A nanobody against an ASCH domain-containing protein

The target, an ASCH domain-containing protein from Alphaproteobacteria: MVAYSFTPRFEVPILEGRKTRTIRAIGRRRHARPGEELQLYVGMQTSACRLLARRSCSSVVPVRLVFGTAGLAELFEVDGAPIAPAAMEAFARADGFEDTGDMARFWFATHAKRGTAVVDFAGLMVSWA

The starting nanobody: QVQLQESGGGLVQAGGSLRVSCAASGRLLSDFDVAWFRQAPGKEREFLAAMKSDNTKLYGDSVRGRFTISRDYAKNSVDLQLDGLRPEDTAVYYCAAIEPSDDDPWDWDLAYWGQGTQVTVSS

The two are predicted to dock like this:
Amino acid sequence: MVAYSFTPRFEVPILEGRKTRTIRAIGRRRHARPGEELQLYVGMQTSACRLLARRSCSSVVPVRLVFGTAGLAELFEVDGAPIAPAAMEAFARADGFEDTGDMARFWFATHAKRGTAVVDFAGLMVSWA
Amino acid sequence: QVQLQESGGGLVQAGGSLRVSCAASGRLLSDFDVAWFRQAPGKEREFLAAMKSDNTKLYGDSVRGRFTISRDYAKNSVDLQLDGLRPEDTAVYYCAAIEPSDDDPWDWDLAYWGQGTQVTVSS
């Protein structure tokens, strides 16, 4: 099994079943495999840590997210293929955001530095059923 | 304790391409946030692009769509592909490596810097 930590903003979307995946950087930590149990926490490594849910991993695929200045989602690629622009809003909501603008602001706040106009992130999308 | 060397600069005609490379010795560049800058005479140093240690790519506004940053693990390098070059891209191109930090902004006074490579674009 693999544990993933979330900021509190994602608690309700996870419990409602609206958020069905997490997007993570490829690093030293092992990610889940299909069929493996996921433990979804809020506040891991804090005194406020609590388990939200146990889920079964349904897939793990490469993902690329490109965001521009002013909160524009420019390109989402899933498993090496771009998704249609019309599908981008649903993609953002399935990751627990209100819309692509909300997602873009979150990704810029998390990854961008002074002078950045484009954030181009590549990682893994870990999904659950 | 990392030494950086840029290469790949030169003279090219407008509309041409060059690839500049930032190779390191001493430590792996994958352990750093690595950025490319340029500086023309009489101008301030300009941020172009960065490769974060988590492989997130960042681009400045003036070069989006024309410059592409990439990593070569085998060569321990971070490269910048320069396409659609214009005379105003003429500058010395520098790479810098800094320890990753959650803090914003980067303090580039704490970075390791290369000596630079000259890119000259003729009209």
């Amino acid at each position: 099994m693999v544990a993933y930590s979330f900021t509190p903003r994602f608690e309700v979307p996870i419990l409602e079943g609206r958020k069905t995946r997490t997007i993570r950087a490829i690093g030293r930590r092992r990610h889940a495999r299909p069929g493996e149990e996921l433990q979804l926490y809020v506040g891991m490594q804090t005194s406020a840590c609590r388990l939200l849910a146990r889920r079964s991993c349904s897939s793990v695929v490469p993902v690329r997210l490109v965001f521009g200045t002013a909160g524009l989602a420019e390109l989402f690629e899933v498993d090496g293929a771009p998704i249609a622009p019309a599908a981008m809003e649903a993609f953002a909501r399935a990751d627990g955001f209100e819309d692509t603008g909300d997602m873009a602001r979150f990704w810029f706040a998390t990854h961008a530095k002074r002078g950045t106009a484009v954030v181009d992130f590549a990682g893994l999308m870990v999904s659950w059923a | 304790q990392v030494q950086l060397q840029e290469s790949g600069g030169g003279l090219v005609q407008a509309g041409g391409s060059l690839r500049v490379s930032c190779a390191a010795s001493g430590r792996l560049l994958s352990d750093f946030d690595v950025a490319w800058f340029r500086q023309a005479p009489g101008k301030e140093r300009e941020f172009l692009a960065a490769m974060k240690s988590d492989n997130t790519k960042l681009y400045g506004d003036s070069v989006r769509g024309r410059f592409t940053i990439s990593r070569d693990y085998a060569k321990n390098s971070v490269d910048l592909q320069l396409d659609g070059l214009r005379p105003e891209d003429t500058a010395v191109y520098y790479c810098a490596a800094i320890e990753p930090s959650d803090d914003d902004p980067w303090d580039w006074d704490l970075a390791y810097w290369g000596q630079g490579t000259q890119v000259t674009v003729s009209s």

The site on the target runs from a helix carrying T110 and H111, through the loop from A112 to T116, into the strand from A117 to F121, with A25, R28 and E74 nearby. The nanobody's CDR2 pairs with the strand, backbone to backbone, while CDR3 lies against the positively charged K113 and R114 of the loop. Nanobody residues are numbered sequentially along the chain. Every structure and outcome described here is a computational prediction, not a measurement.

The first design makes the replacement D104Y in CDR3, and it ranks far below the start. The original aspartate only grazes the target's K113 and R114. With tyrosine there, no reliable complex is predicted, so there are no new contacts to explain the drop.

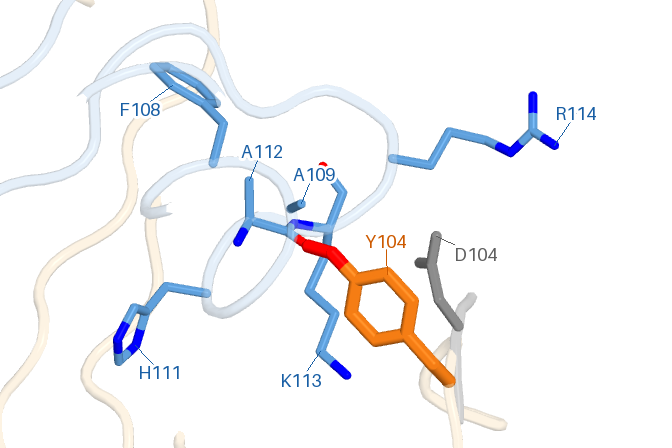
D104Y near target residues A112, K113 and R114, with the old side chain in gray, the new one in orange and the target's residues in blue. Here and below, any dashes link polar atoms that lie close in one sampled model; a bond that most other predictions lack is treated as absent in the text.

With T56R in CDR2, the modelled interaction gets much weaker. The threonine rests against the target's H111 and forms a hydrogen bond with it, whereas the arginine variant finds no dependable placement. A long, charged side chain may fit poorly where the helix meets CDR2.

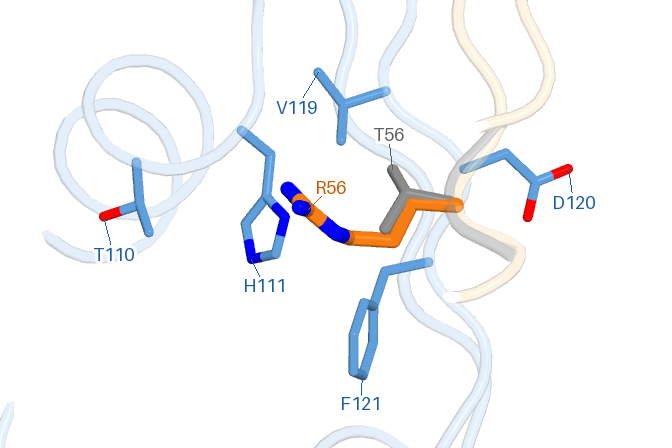
T56R, overlaid on the earlier pose, near target residues H111 and F121.

Combining D33E in CDR1 with D104Y and P105E in CDR3 gives a design that ranks far higher. D33 had no lasting contact, but the longer E33 forms a salt bridge with the target's K113. Y104 lies against A112, K113 and R114, and its backbone bonds to that of R114. E105 keeps the proline's packing against R114 and adds a salt bridge. Pairing acids with the loop's basic residues is a plausible source of the gain, though no single replacement can be credited. Since the tyrosine did badly alone, its effect appears to depend on its companions. All three are carried forward in the best design so far.

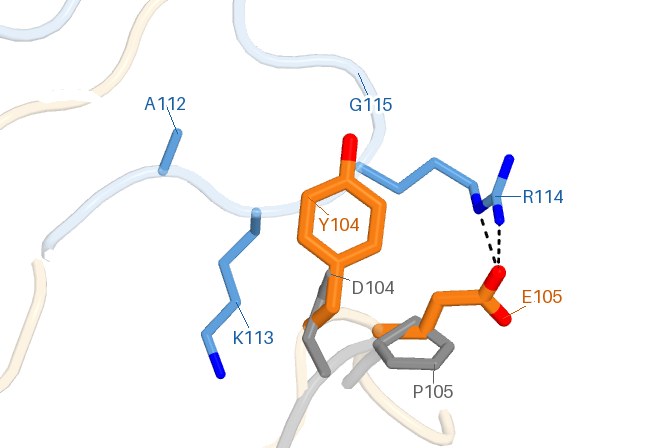
D104Y and P105E beside target residues A112 to G115.

S101G, in CDR3, ranks lower than the best design so far. The serine's backbone forms a hydrogen bond with the target's K113, and glycine loses this contact. The nanobody's Y104 also comes away from K113 and R114. Glycine has the same backbone bonding groups, so the likely cause is added flexibility that unsettles CDR3.

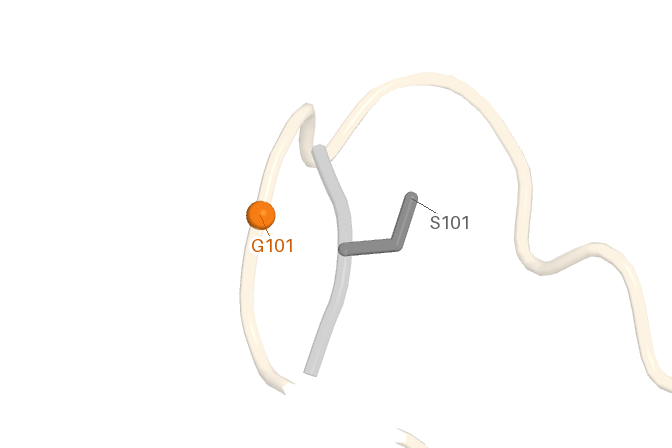
S101G, with no target residue close enough to be drawn.

The CDR2 replacement T56N proves far inferior by the score. In the best design so far, T56 simply packs against the target's H111. Asparagine keeps that contact, adds a hydrogen bond to H111 and reaches F121. These contacts do not explain the loss, and they show that a richer set of interactions need not rank higher.

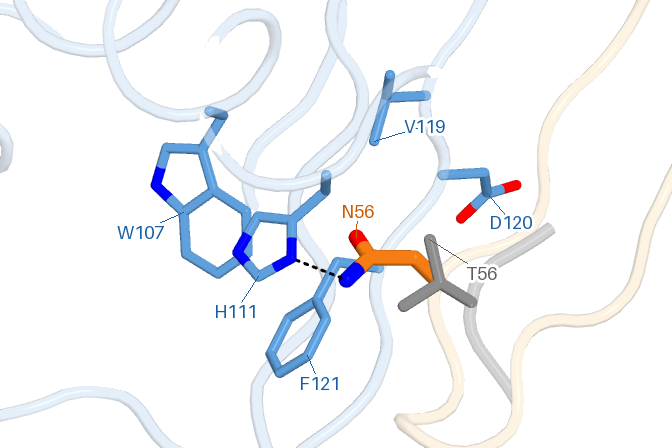
T56N near target residues H111 and F121.

T56V in CDR2, together with D103S and Y104F in CDR3, leaves the ranking about the same. Valine packs against the target's H111 and F121. S103 gives up the backbone hydrogen bond that D103 made with K113, and F104 retains only the contact with A112. Valine is branched like threonine and may suit this aromatic patch well enough to offset the CDR3 losses, but the effects cannot be separated. The replacements are not kept.

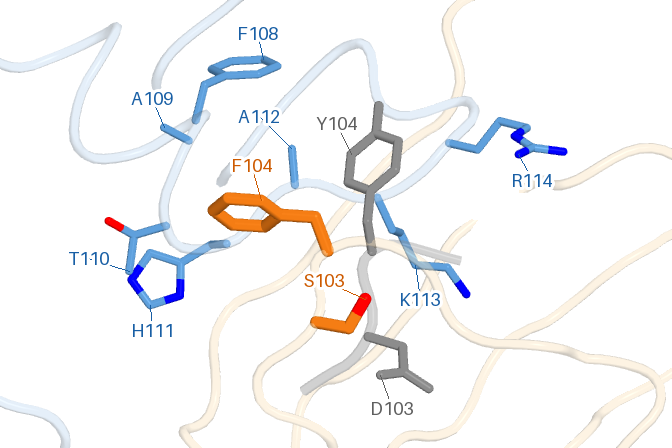
Y104F and D103S beside target residues A112, K113 and R114.

When T56N is joined by D102E and Y104Q in CDR3, the design ranks much lower. N56 touches the target's F121 in place of H111, and E102 loses the aspartate's faint contact with K113. Q104 bonds to the backbone of A109, abandoning the tyrosine's contacts with A112, K113 and R114. The loosened hold on the loop may contribute, although T56N causes a large drop even alone.

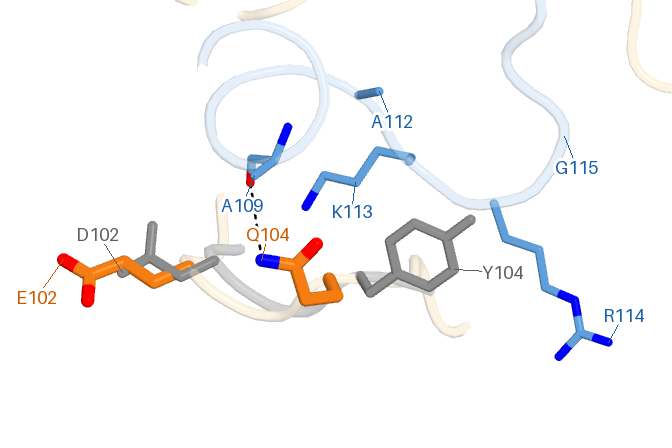
Y104Q and D102E near target residues A109, A112, K113 and R114.

The next design changes all three CDRs, with E33Y, K57H and S101F, and the modelled interaction becomes far weaker. E33 and S101 both engaged the target's K113, while K57 paired with the backbone of D120. No trustworthy arrangement emerges for the variant. Tyrosine cannot supply the salt bridge, and phenylalanine may crowd CDR3, but either cause remains a guess.

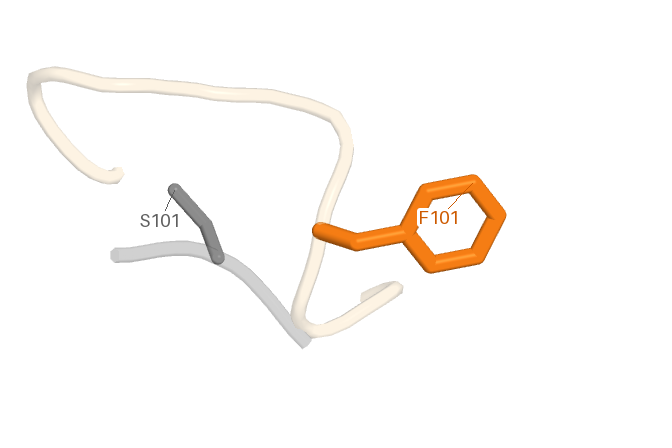
S101F, overlaid on the earlier pose, with no target residue close enough to be drawn.

Y59M in CDR2 scores about level with the best design so far. Methionine, like tyrosine, makes backbone hydrogen bonds with the target's A117 and V118 and packs against V118. This position seems to work mainly through its main chain, with no need for an aromatic ring. Y59 stays.

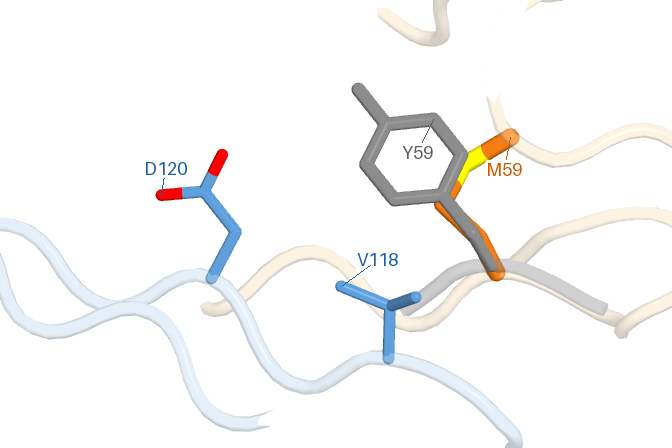
Y59M beside target residues V118 and D120.

A design with D31G in CDR1 and K52Y and T56N in CDR2 falls far down the ranking. Beforehand, D31 only brushed the target's R28, K52 donated a hydrogen bond to the backbone of H111, and T56 rested on H111. Afterwards, the complex cannot be modelled with confidence. As T56N is already costly, little can be concluded about the other two replacements.

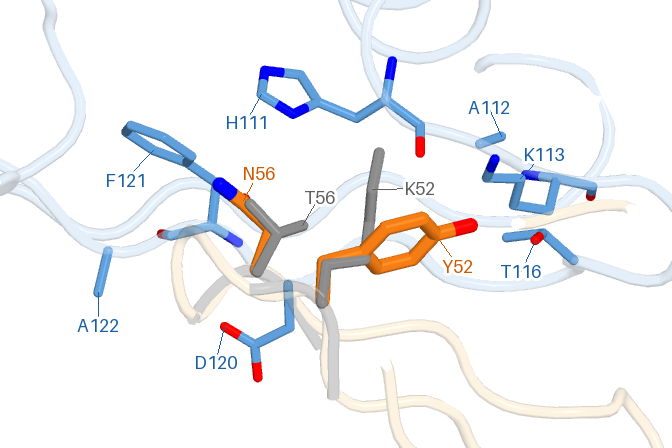
T56N and K52Y, overlaid on the earlier pose, near target residues H111 and F121.

K52R and Y59E in CDR2, with Y104F in CDR3, are far inferior by the score. The original residues engaged the target's H111 backbone, its strand at A117 and V118, and its loop, respectively. The variant has no reliable binding mode in the prediction. F104 was tolerated in an earlier combination, so suspicion falls more on the bulkier head of R52 or on the charge of E59 beside the nonpolar V118.

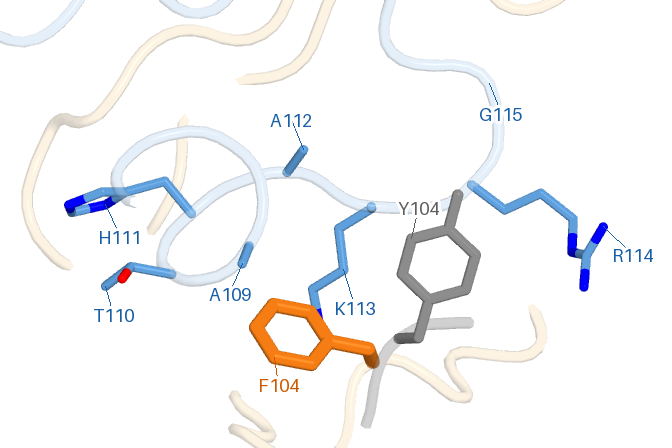
Y104F, overlaid on the earlier pose, beside target residues A112, K113 and R114.

The modelled interaction also weakens sharply with K52L and L58R in CDR2 and D102E in CDR3. Leucine has no side-chain donor to replace the bond from K52 to the target's H111 backbone. L58 was nestled among A112, K113, T116 and V119, while D102 was marginal to the interface. The variant's position is too uncertain to show which change matters.

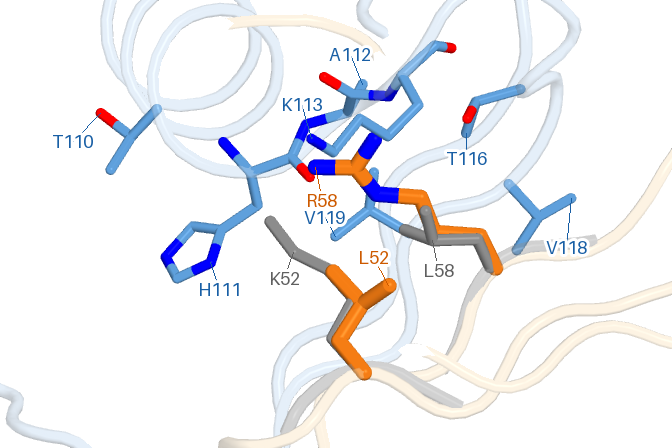
L58R and K52L, overlaid on the earlier pose, near target residues H111, A112, T116 and V119.

W106T, alone in CDR3, ranks far lower. The tryptophan packs against the target's K113, and with threonine the prediction settles on no convincing complex. A broad ring can cover the hydrocarbon stem of a lysine, which a small side chain probably cannot do.

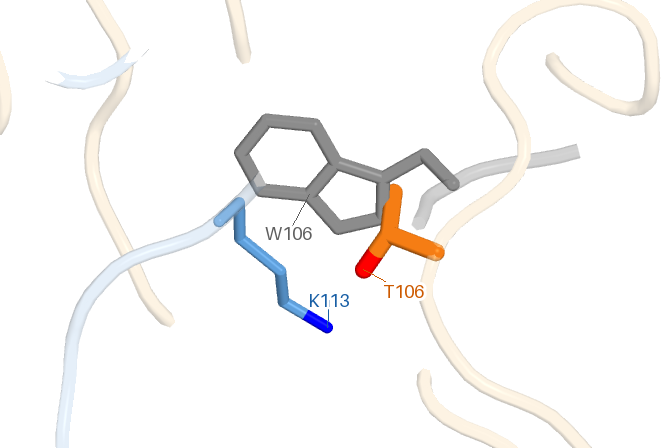
W106T, overlaid on the earlier pose, beside target residue K113.

At the same position, W106Q is also much inferior by the score. Glutamine is longer than threonine, yet again an uncertain placement succeeds the packing against the target's K113. Together these designs suggest that the large ring matters, for covering the lysine, for shaping CDR3, or both.

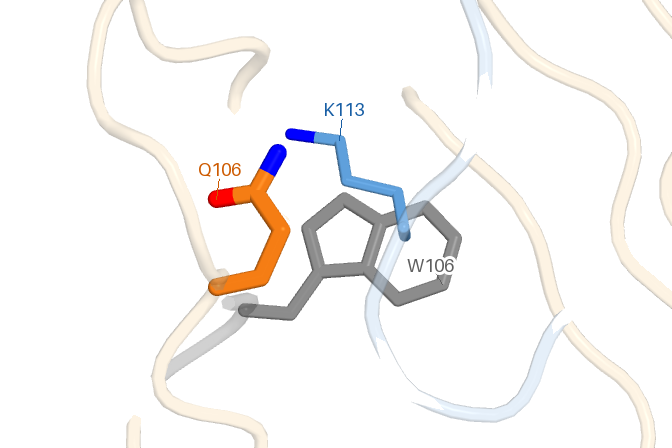
W106Q, overlaid on the earlier pose, beside target residue K113.

With D103N in CDR3, the modelled interaction gets stronger. Both residues make the same backbone hydrogen bond with the target's K113, so the contacts do not account for the gain. D103 formed no salt bridge, and removing its charge may ease repulsion within a very acidic CDR3. N103 becomes part of the best design so far.

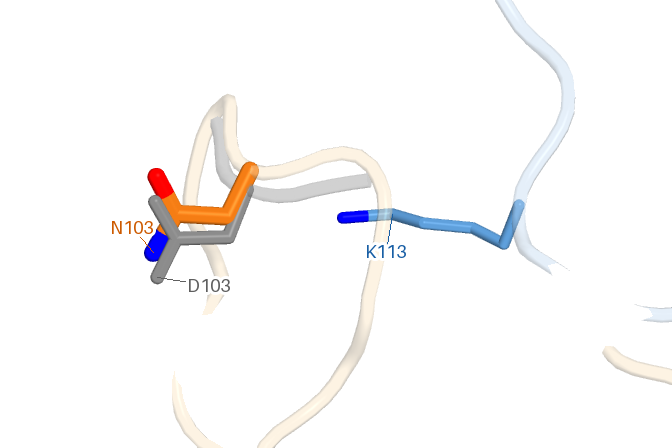
D103N beside target residue K113.

L110S, further along the nanobody's CDR3, ranks higher than that design. Neither leucine nor serine makes a lasting contact with the target. Elsewhere, however, S101 gains a further hydrogen bond to the target's K113, and W106 gains one to the backbone of R114. The effect is probably indirect, with the smaller residue letting CDR3 settle more closely. S110 is carried forward.

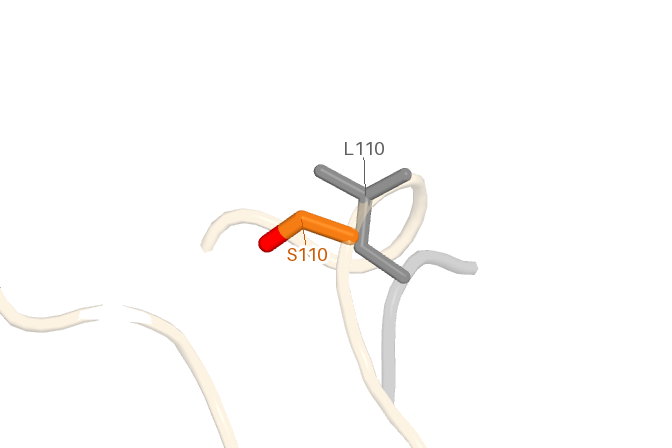
L110S, with no target residue close enough to be drawn.

L58R, now tried alone in CDR2, makes the modelled interaction far weaker. The leucine's contacts with the target's A112, K113, T116 and V119 give way to a complex that cannot be placed reliably. Arginine presumably suffers from bringing a long, positive side chain into a largely nonpolar recess beside K113. This replacement could by itself explain the poor showing of the earlier combination that contained it.

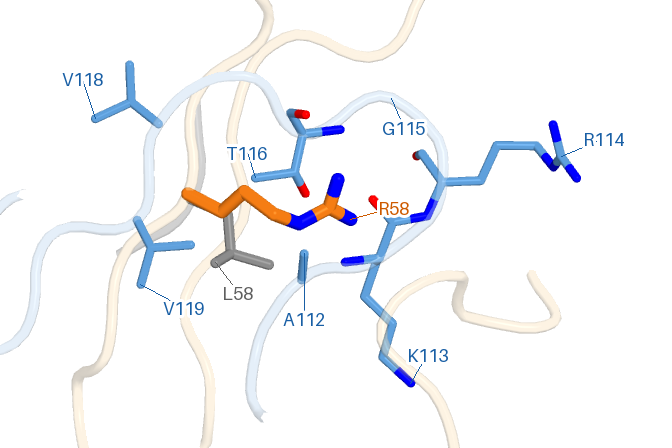
L58R, overlaid on the earlier pose, among target residues A112, K113, T116 and V119.

A design with T56H in CDR2 and E105Q and W106E in CDR3 ranks far below the best design so far. T56 packed against the target's H111 and F121, E105 formed a salt bridge with R114, and W106 lay on K113 while bonding to the R114 backbone. No credible complex is predicted for the variant. Losing the tryptophan may be enough, given the earlier results, so the cost of the other changes is unknown.

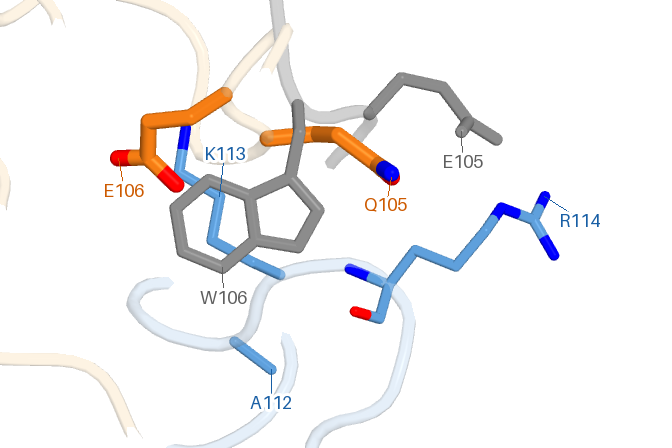
E105Q and W106E, overlaid on the earlier pose, beside target residues K113 and R114.

The best design overall carries D33E, D103N, D104Y, P105E and L110S. It ranks far above the start, and its interface is predicted with confidence.

Its sequence: QVQLQESGGGLVQAGGSLRVSCAASGRLLSDFEVAWFRQAPGKEREFLAAMKSDNTKLYGDSVRGRFTISRDYAKNSVDLQLDGLRPEDTAVYYCAAIEPSDNYEWDWDSAYWGQGTQVTVSS

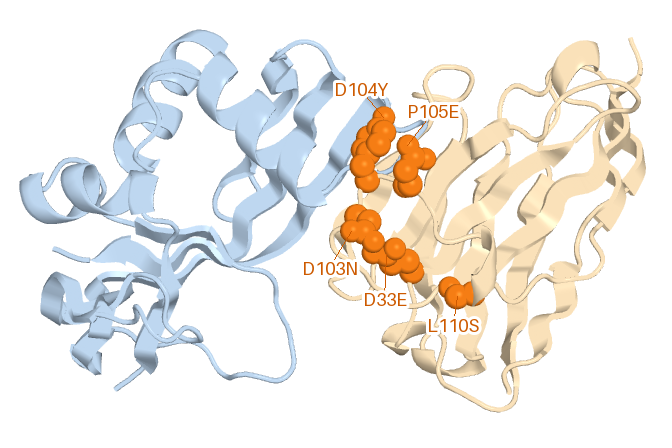
The whole final complex, with the target in pale blue, the nanobody in pale orange and the side chains that differ from the start as orange spheres.

The predictions favor a binder that pairs with the target's strand while enclosing its basic loop. Along the strand, nanobody positions 57 and 59 supply backbone hydrogen bonds, with tyrosine or methionine acceptable at 59. Leucine at 58 fills the nonpolar recess, and a compact, branched residue at 56, threonine or perhaps valine, suits the target's H111 and F121. The nanobody's K52 bonds to the H111 backbone and is best retained, although it was only changed in combinations. Its framework residues F47, D61 and R64 add contacts, including a salt bridge from R64 to the target's E74, but were not varied.

Around the target's K113 and R114, the predictions favor glutamates at nanobody positions 33 and 105 together with tyrosine at 104, and a tryptophan at 106. They also prefer serine to glycine at 101, neutral asparagine to aspartate at 103, and serine to leucine at 110, so negative charge appears useful where it can form a salt bridge rather than throughout CDR3. They disfavor arginine at 56 or 58, asparagine at 56, smaller polar residues at 106, and tyrosine at 104 without its accompanying replacements.